Side-chain swaps in a minibinder against a bacterial M13-type metalloendopeptidase

Target sequence: MDTGGSRHFQASGAALAEQFSAYKPFPDAAIDGKLTLSENIADLAGLAVTYDAWRASLGGAPAPVQDGLSGDQQFFLAYAQTSQIKVRDQALRGRLASDGHAPAHWRVWTVRNVDAWYSAFDVTPNDPLFLAPSARVRVW

Starting binder, 66 residues: FRFFKEFLDFLAKLGFPEDFIEKMRKLFKEFEEKVEKYKDVEDPEEYAELIYSTFKELYEKVIENQ

The two are predicted to dock like this:
């Protein structure tokens, strides 16, 4: 029985569902945060696991700088670029209501909950994607 | 899980460490195998909790084994 994890999940899950329900990919359509919660949890947890494992694999060594981009910048740009491959599918409006997934364009919004993304790009409150630190959902 | 597979493929093209990439590919494959048994769970919030718990278990293994 995983009661301690269940209580933390219920708080984080509720916050994440509320966060995604506020997104409006179209003027008359919002994401159903509860219907899509499992996918949004998977995205956030998967991103967090991948980033932490990568930083751990460096063993204190600096990540290589490439093309003027830090390692963290390269990491989050790769995430965003992978998400952009799915943007054209969002134009098929039936997917919002029936797929159970957040639309691919809004999946990049998972980074709004990741403090390292803010540091990598010096994201400020003037950025449309900015979330105050208290509004960022942590899965662990 | 095609999303994270594509993501890892991009990281590999950028030269991220091969050992890290392979560890993550194994993690997401194991995750997929473990959650397959939950595909009949009808309650979205119950399913989300099972997804969360599975990732938490695998995260602890990955962080402990570095």
């Amino acid at each position: 029985m995983d009661t301690g994890g269940s209580r933390h999940f219920q708080a984080s899950g509720a916050a994440l569902a509320e966060q995604f329900s506020a997104y409006k990919p179209f003027p008359d359509a919002a994401i159903d945060g509860k219907l899509t919660l499992s996918e949004n949890i998977a995205d956030l947890a998967g991103l967090a696991v991948t980033y932490d494992a990568w930083r751990a694999s460096l063993g204190g060594a600096p990540a290589p700088v490439q093309d003027g981009l830090s390692g963290d910048q390269q990491f989050f740009l790769a995430y965003a670029q992978t998400s952009q491959i799915k943007v054209r599918d969002q134009a098929l409006r039936g997917r919002l209501a029936s797929d159970g997934h957040a639309p691919a364009h809004w999946r990049v919004w998972t980074v709004r909950n990741v403090d390292a993304w803010y540091s990598a790009f010096d994201v400020t409150p003037n950025d449309p994607l900015f979330l105050a630190p208290s509004a960022r959902v942590r899965v662990w | 899980f095609r999303f994270f597979k594509e993501f890892l493929d991009f990281l590999a093209k950028l030269g991220f460490p091969e050992d890290f990439i392979e560890k993550m590919r194994k993690l997401f494959k194991e995750f997929e195998e473990k959650v397959e048994k939950y595909k009949d769970v009808e309650d979205p919030e119950e399913y989300a909790e099972l997804i969360y718990s599975t990732f938490k278990e695998l995260y602890e293994k990955v962080i402990e084994n570095q």

The site on the metalloendopeptidase is largely helical. The binder's first helix lies against target Phe75, Ala78, Tyr79 and Thr82, its second against Val49, Thr50 and Trp54, and its third along a surface running from Leu35 and Phe9 to Trp140 and Asp52. All structures and outcomes here are model predictions, not experimental measurements. Each variant is built on, and compared with, the best design so far, called the incumbent.

1. Here proline 44 to glutamate is examined. Predicted binding is essentially unaffected. In the third helix, Glu44 keeps the proline's contact with target Leu35 and adds hydrogen bonds to Ser38 and the backbone of Leu37 and Ser38. These may only repay the cost of displacing water. The starting design remains the incumbent.

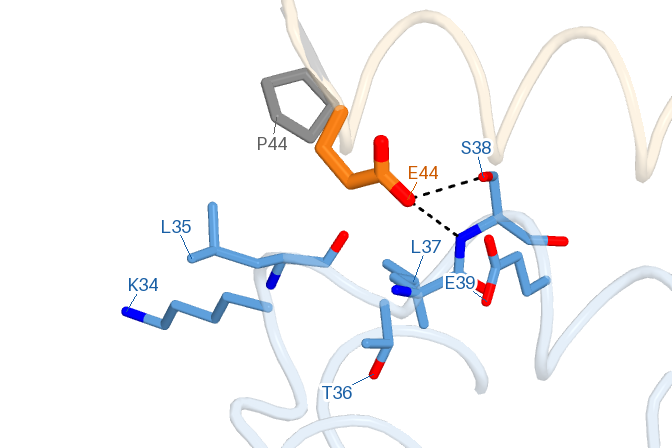
Proline 44 to glutamate near target Leu35, Leu37 and Ser38, with the old side chain gray, the new one orange and target residues blue. In every panel, a dashed line is a polar contact in that particular model; the text follows the consensus of the predictions, so the two can differ.

2. The grip of the variant with phenylalanine 10 to asparagine, glutamate 32 to aspartate and proline 44 to glutamate is predicted to tighten. Position 10 trades packing against target Gln81 for contact with Ala78, including a hydrogen bond to its backbone. Asp32 makes no lasting contact, and Glu44 bonds as it did alone. Since that swap was neutral, the gain probably needs at least one of the others. This variant becomes the incumbent.

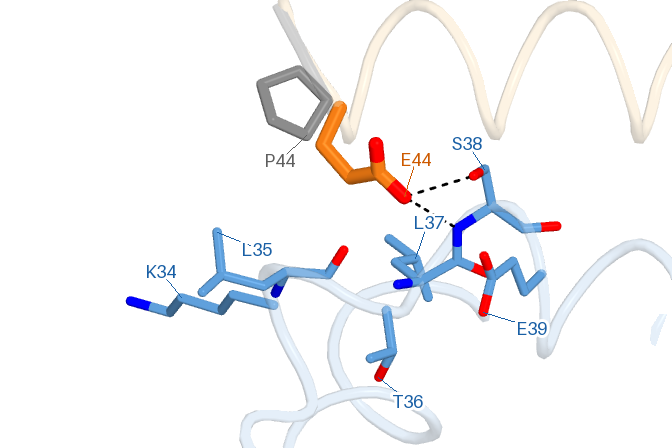
Proline 44 to glutamate beside target Leu35, Leu37 and Ser38.

3. With leucine 11 to asparagine, phenylalanine 55 to tryptophan and glutamine 66 to methionine, the binder's modelled hold loosens sharply. Asn11 gives up target Phe75. Trp55 additionally reaches target Phe9 and Val49, and Met66 settles against Ala53, Ala56 and Ser57, but the whole binder shifts. A polar group on a hydrophobic face, or an oversized ring, could be responsible. The incumbent stays.

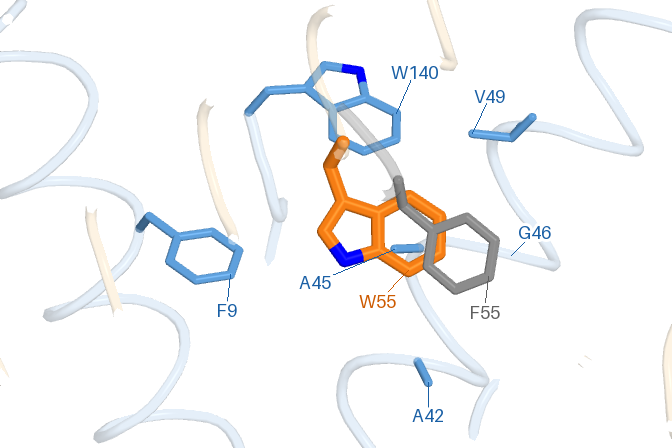
Phenylalanine 55 to tryptophan among target Phe9, Ala42, Val49 and Trp140.

4. Against the target, phenylalanine 3 to arginine, phenylalanine 4 to glycine, phenylalanine 7 to leucine and tyrosine 47 to arginine make for a worse predicted binder. Arg3 loses target Tyr79 and brings its positive charge near Arg107. Gly4 has no steady contact, Leu7 misses target Leu47, Phe75 and Thr82, and Arg47 only grazes Ser38. Stripping aromatic rings from the first helix is a plausible cause. None is kept.

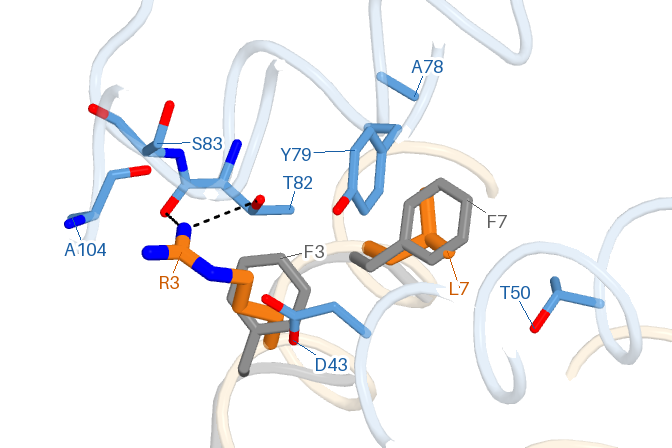
Phenylalanine 7 to leucine and phenylalanine 3 to arginine near target Thr50, Tyr79 and Thr82.

5. Here phenylalanine 16 to leucine, alanine 48 to leucine, glutamate 49 to proline and lysine 56 to glutamate are examined. Predicted binding is diminished. Leu16, in the loop after the first helix, keeps target Trp54 but loses Gln74 and Phe75. Leu48 and Pro49 both leave target Phe9, the hydrogen bond from position 49 to Ser6 disappears, and Glu56 lets go of Trp140. Proline may also strain the third helix. The incumbent stands.

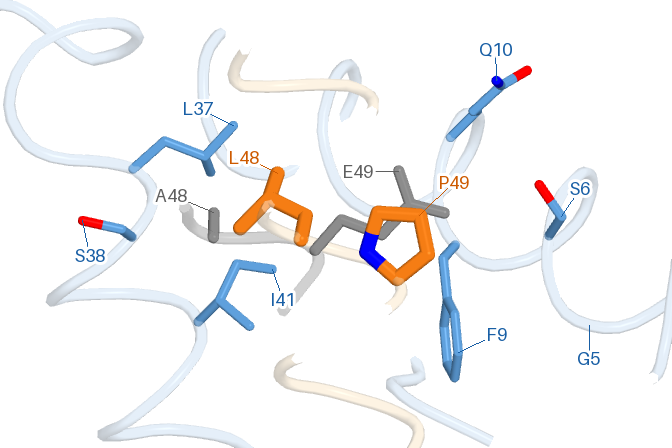
Alanine 48 to leucine and glutamate 49 to proline near target Ser6, Phe9 and Leu37.

6. The computed grip of the variant with phenylalanine 4 to serine, glutamate 6 to leucine, phenylalanine 28 to tyrosine and phenylalanine 55 to methionine tightens. Leu6 rests on target Thr82, which the glutamate only brushed. Tyr28, in the second helix, hydrogen-bonds to target Thr50 and the Gly46 backbone. Flexible Met55 lies against target Ala45, Val49 and Trp140. Ser4 abandons target Ala42, Asp43 and Gly46, so that ring appears dispensable here. All four pass into the new incumbent, with no single swap isolated.

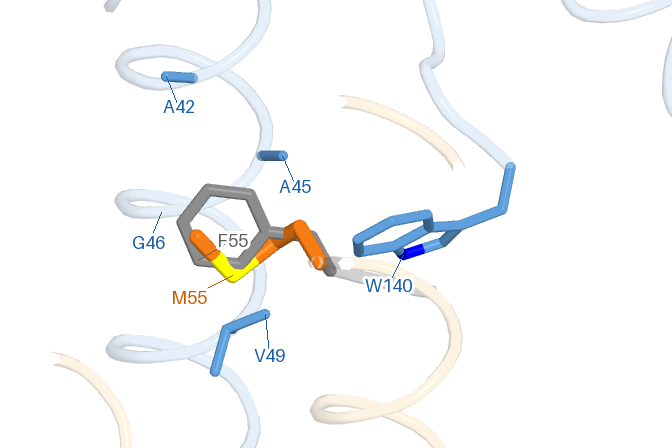
Phenylalanine 55 to methionine near target Ala45, Val49 and Trp140.

7. Provided leucine 14 is changed to methionine, the binder's hold is expected to tighten. At the end of the first helix, Met14 preserves the backbone hydrogen bond to target Gln66 and the contact with Gln74, and also reaches Ala78. The longer, unbranched chain probably fits this surface better. This lone swap earns the credit and is carried forward.

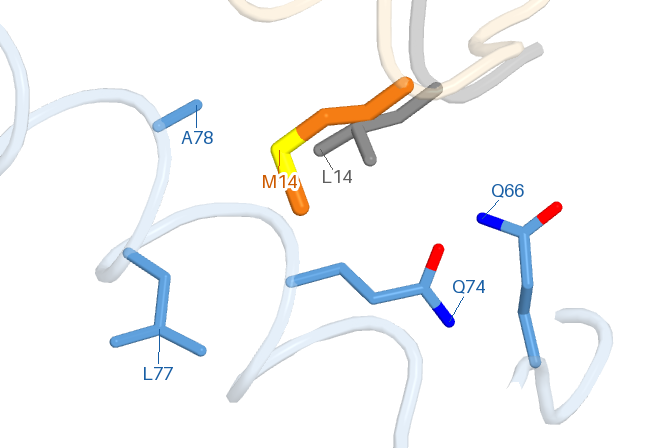
Leucine 14 to methionine beside target Gln66, Gln74 and Ala78.

8. Against the target, glutamate 44 to methionine makes for a binder of about the same predicted strength. The incumbent's Glu44 by now simply lies against target Leu35, and methionine does likewise. Charge seems to matter little here, and glutamate stays.

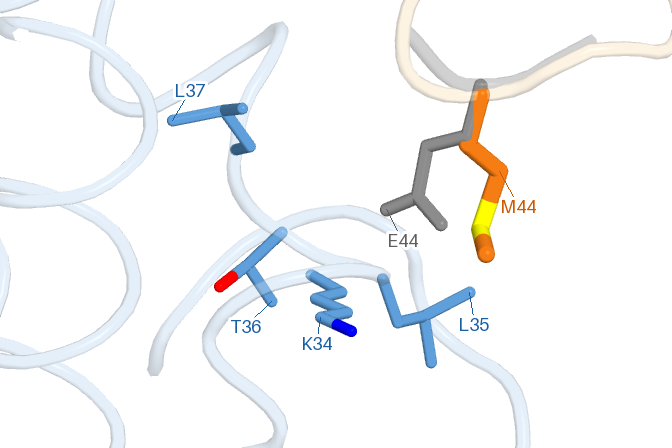
Glutamate 44 to methionine near target Lys34 and Leu35.

9. Here phenylalanine 3 to arginine, phenylalanine 7 to leucine, glutamate 45 to valine and isoleucine 63 to methionine are examined. Predicted binding is greatly diminished. Arg3 forms a salt bridge with target Asp43 and hydrogen bonds with Thr82, yet again sits near the like charge of Arg107. Leu7 loses target Leu47 and Phe75. Val45 remains marginal, and Met63 adds target Ala56. The two swaps shared with variant 4 are the likeliest culprits, though inseparable. The incumbent stays.

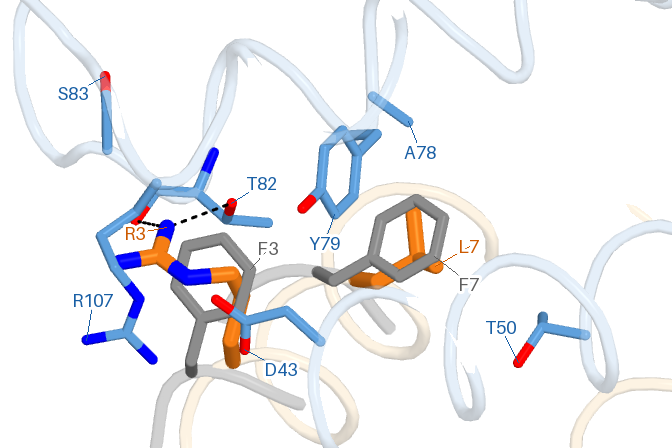
Phenylalanine 3 to arginine and phenylalanine 7 to leucine near target Asp43, Tyr79 and Arg107.

10. The grip of the variant with phenylalanine 1 to glutamine, leucine 27 to phenylalanine, serine 53 to asparagine and tyrosine 59 to lysine is predicted to tighten. Gln1 leaves target Ala42, Phe27 takes over the leucine's contact with Val49, and Asn53 stays clear of the target. Lys59 retains target Val49 and Trp140 but loses the tyrosine's hydrogen bond to Asp52. Elsewhere, binder Leu6 gains target Ile85, while binder Tyr28 loses its bond to Thr50. The contacts do not readily explain the gain. This becomes the incumbent.

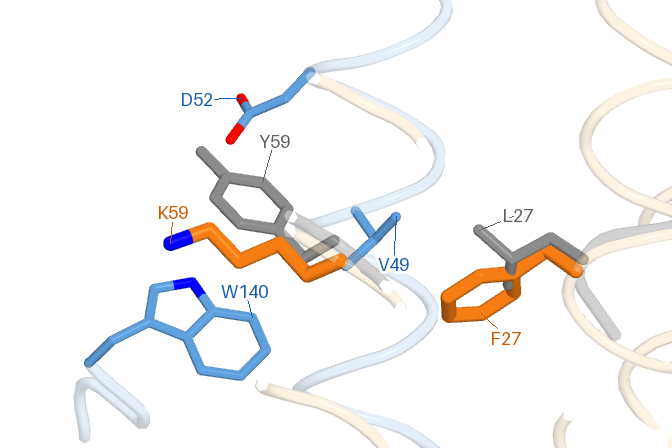
Tyrosine 59 to lysine and leucine 27 to phenylalanine near target Val49, Asp52 and Trp140.

11. With alanine 48 changed to methionine, the modelled hold stays much the same. Met48 keeps target Phe9 and Leu37 and exchanges Ser38 for Ile41, while nearby binder Tyr52 loses its hydrogen bond to the target's Val139 backbone. Gains and losses may cancel. Alanine is retained.

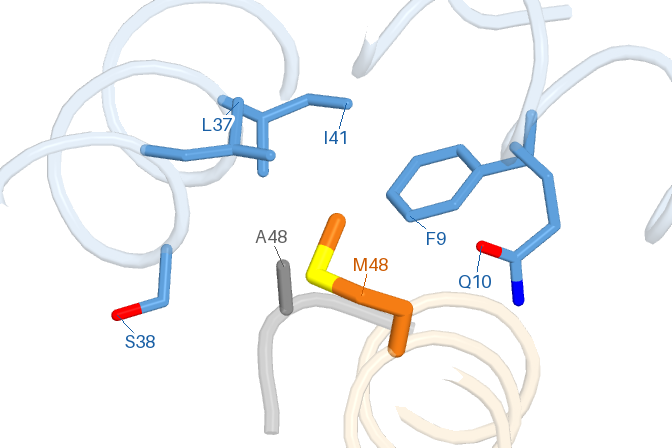
Alanine 48 to methionine among target Phe9, Leu37, Ser38 and Ile41.

12. Against the target, phenylalanine 3 to methionine, asparagine 10 to histidine, tyrosine 47 to phenylalanine and methionine 55 to isoleucine make for a worse computed binder. Met3 loses target Asp43 and Ala104. His10 hydrogen-bonds to target Gln81 instead of the Ala78 backbone, and Phe47 adds Ile41. Branched Ile55 gains target Val49 but misses Ala42, Gly46 and Trp140. Poorer packing at positions 3 and 55 may outweigh the additions. None is adopted.

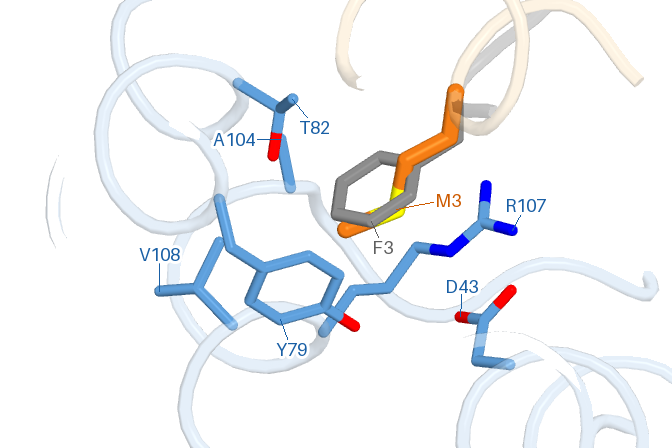
Phenylalanine 3 to methionine near target Asp43, Tyr79, Ala104 and Arg107.

13. Here proline 17 to methionine is examined. Predicted binding is practically unaffected. This loop proline only skims target Trp54 and methionine makes no steady contact, so little seems to be at stake. Proline stays.

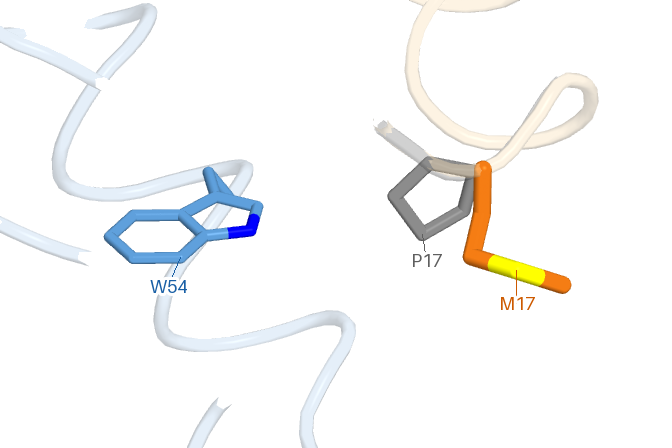
Proline 17 to methionine near target Trp54.

14. The expected grip of the variant with phenylalanine 7 to methionine, phenylalanine 27 to threonine, tyrosine 52 to leucine and lysine 59 to leucine loosens. Met7 loses target Ala78, and Thr27 falls short of Val49. Leu52 still touches target Phe9 and Val139 and adds Ile41, but has no hydroxyl to bond to the Val139 backbone. Leu59 keeps the lysine's partners. The lost rings are plausible causes, and the incumbent stands.

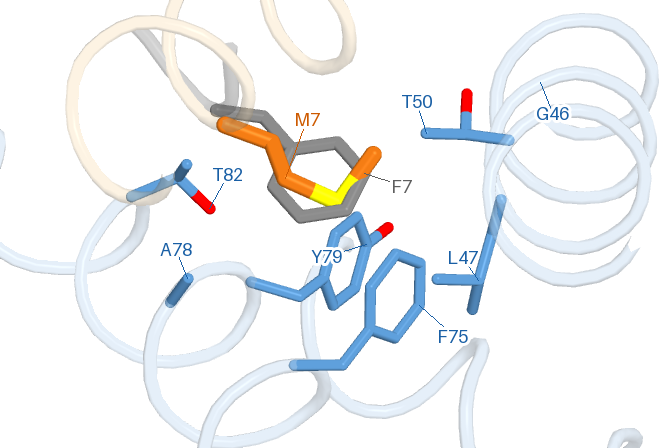
Phenylalanine 7 to methionine among target Leu47, Thr50, Phe75, Ala78 and Tyr79.

15. With phenylalanine 7 to tyrosine, glutamate 45 to alanine and isoleucine 51 to arginine, the predicted hold is about level. Tyr7 keeps all the phenylalanine's partners, which suggests that the ring is what counts. Ala45 remains peripheral. Arg51 exchanges packing against target Ala42 for a salt bridge with Glu39, with no net benefit to the variant. The incumbent stays.

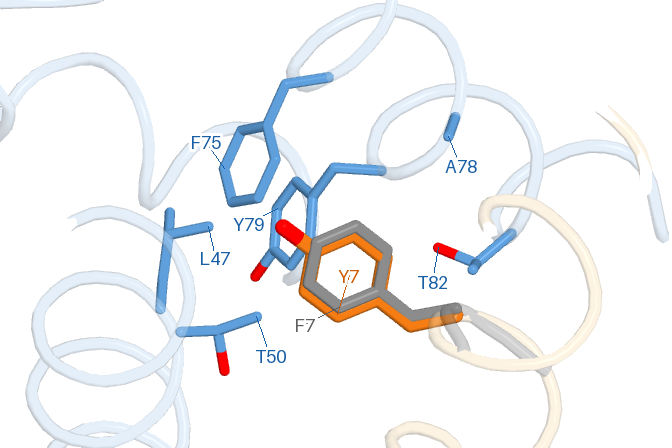
Phenylalanine 7 to tyrosine among target Leu47, Thr50, Phe75 and Tyr79.

16. Against the target, lysine 5 to aspartate, methionine 55 to leucine and lysine 59 to arginine make for an essentially unchanged predicted binder. Position 5 has no steady contact either way. Leu55 keeps target Ala42 and Ala45 but loses Gly46 and Trp140, so those contacts appear inessential. Arg59, like lysine, lies along target Val49 and Trp140. None is carried forward.

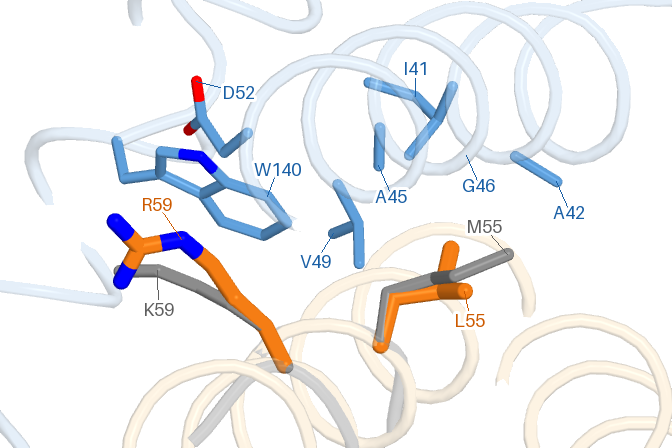
Methionine 55 to leucine and lysine 59 to arginine near target Ala42, Ala45, Val49 and Trp140.

17. Here valine 62 to tyrosine is examined. Computed binding is about the same. The valine, late in the third helix, only grazes target Val49 and Ala53, and the larger ring finds no lasting partner. Valine is kept.

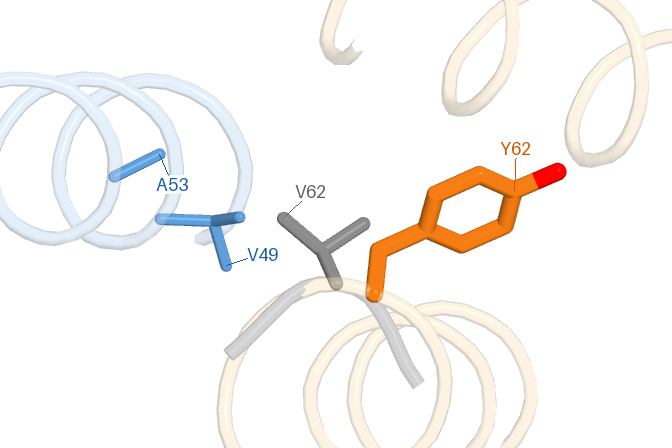
Valine 62 to tyrosine near target Val49 and Ala53.

18. The grip of the variant with leucine 8 to phenylalanine, leucine 11 to proline, phenylalanine 16 to leucine and glutamate 44 to lysine is predicted to loosen greatly. Phe8 gains target Thr50, but Pro11 loses Phe75 and Ala78, Leu16 retains only a glancing contact with Trp54, and Lys44 merely brushes Lys34 and Leu35. Proline may distort the first helix, consistent with binder Asn10 losing its bond to target Ala78. The incumbent stands.

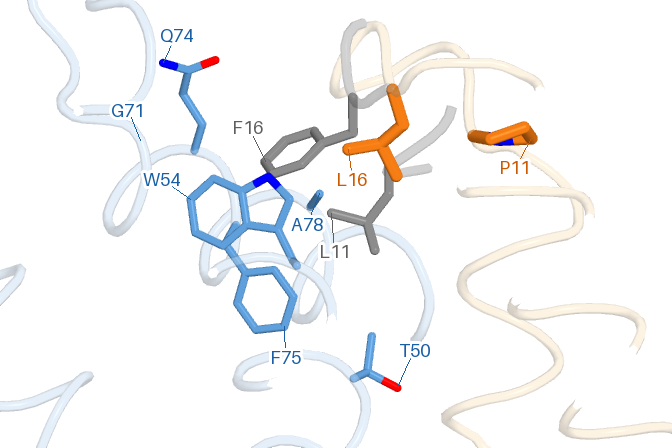
Phenylalanine 16 to leucine and leucine 11 to proline near target Trp54, Gln74, Phe75 and Ala78.

19. With threonine 54 changed to isoleucine, the modelled hold scarcely moves. Neither side chain at this third-helix position has a steady target contact, which probably explains the indifference. Threonine stays.

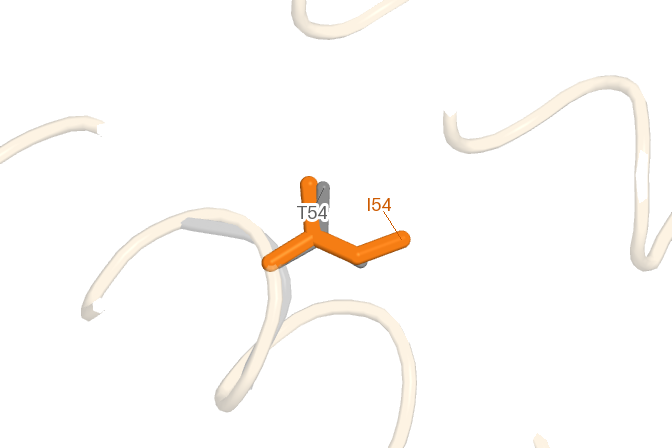
Threonine 54 to isoleucine, with no target residue close enough to be drawn.

The best design overall is variant 10, which also carries the swaps of variants 2, 6 and 7. It is predicted to bind far better than the starting design, with a confidently modelled interface.

Final sequence: QRFSKLFLDNLAKMGFPEDFIEKMRKFYKEFDEKVEKYKDVEDEEEYAELIYNTMKELKEKVIENQ

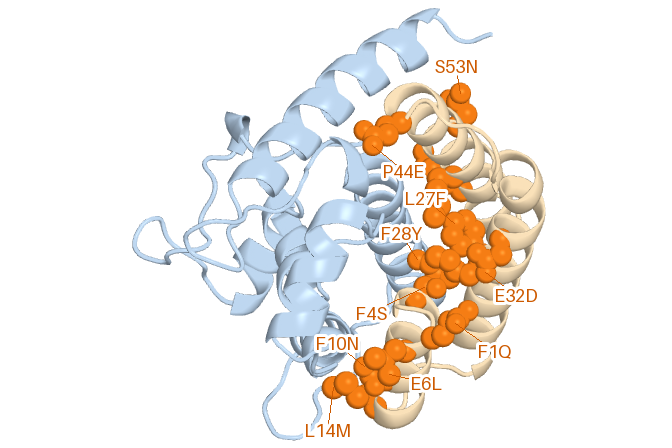
The final complex, with the target pale blue, the binder pale orange and side chains that differ from the start as orange spheres.

The predictions favor a mostly hydrophobic interface led by the first helix and the following loop, although most of the evidence comes from grouped swaps. They favor phenylalanine at binder position 3, against target Tyr79 and Arg107, and phenylalanine or tyrosine at 7, among target Leu47, Thr50, Phe75 and Tyr79. Binder Leu11 and Phe16 cover target Phe75, and every variant replacing either fares worse. Methionine at 14, reaching target Ala78, is the only swap that helps alone. Binder Asn10, bonded to that alanine's backbone, belongs to an improved combination.

Along the other helices, the predictions favor a sizeable hydrophobic residue at binder position 27 for target Val49, tyrosine at 52 for target Phe9 and the Val139 backbone, and methionine or leucine at 55 over target Ala42 and Ala45. Lysine or arginine serves at 59, beside target Trp140. They weigh against arginine at binder position 3, non-aromatic residues at 7, tryptophan or isoleucine at 55, and proline at 11 or 49. Added hydrogen bonds or salt bridges bring no assured gain, and the single swaps at binder positions 17, 44, 48, 54 and 62 make little predicted difference.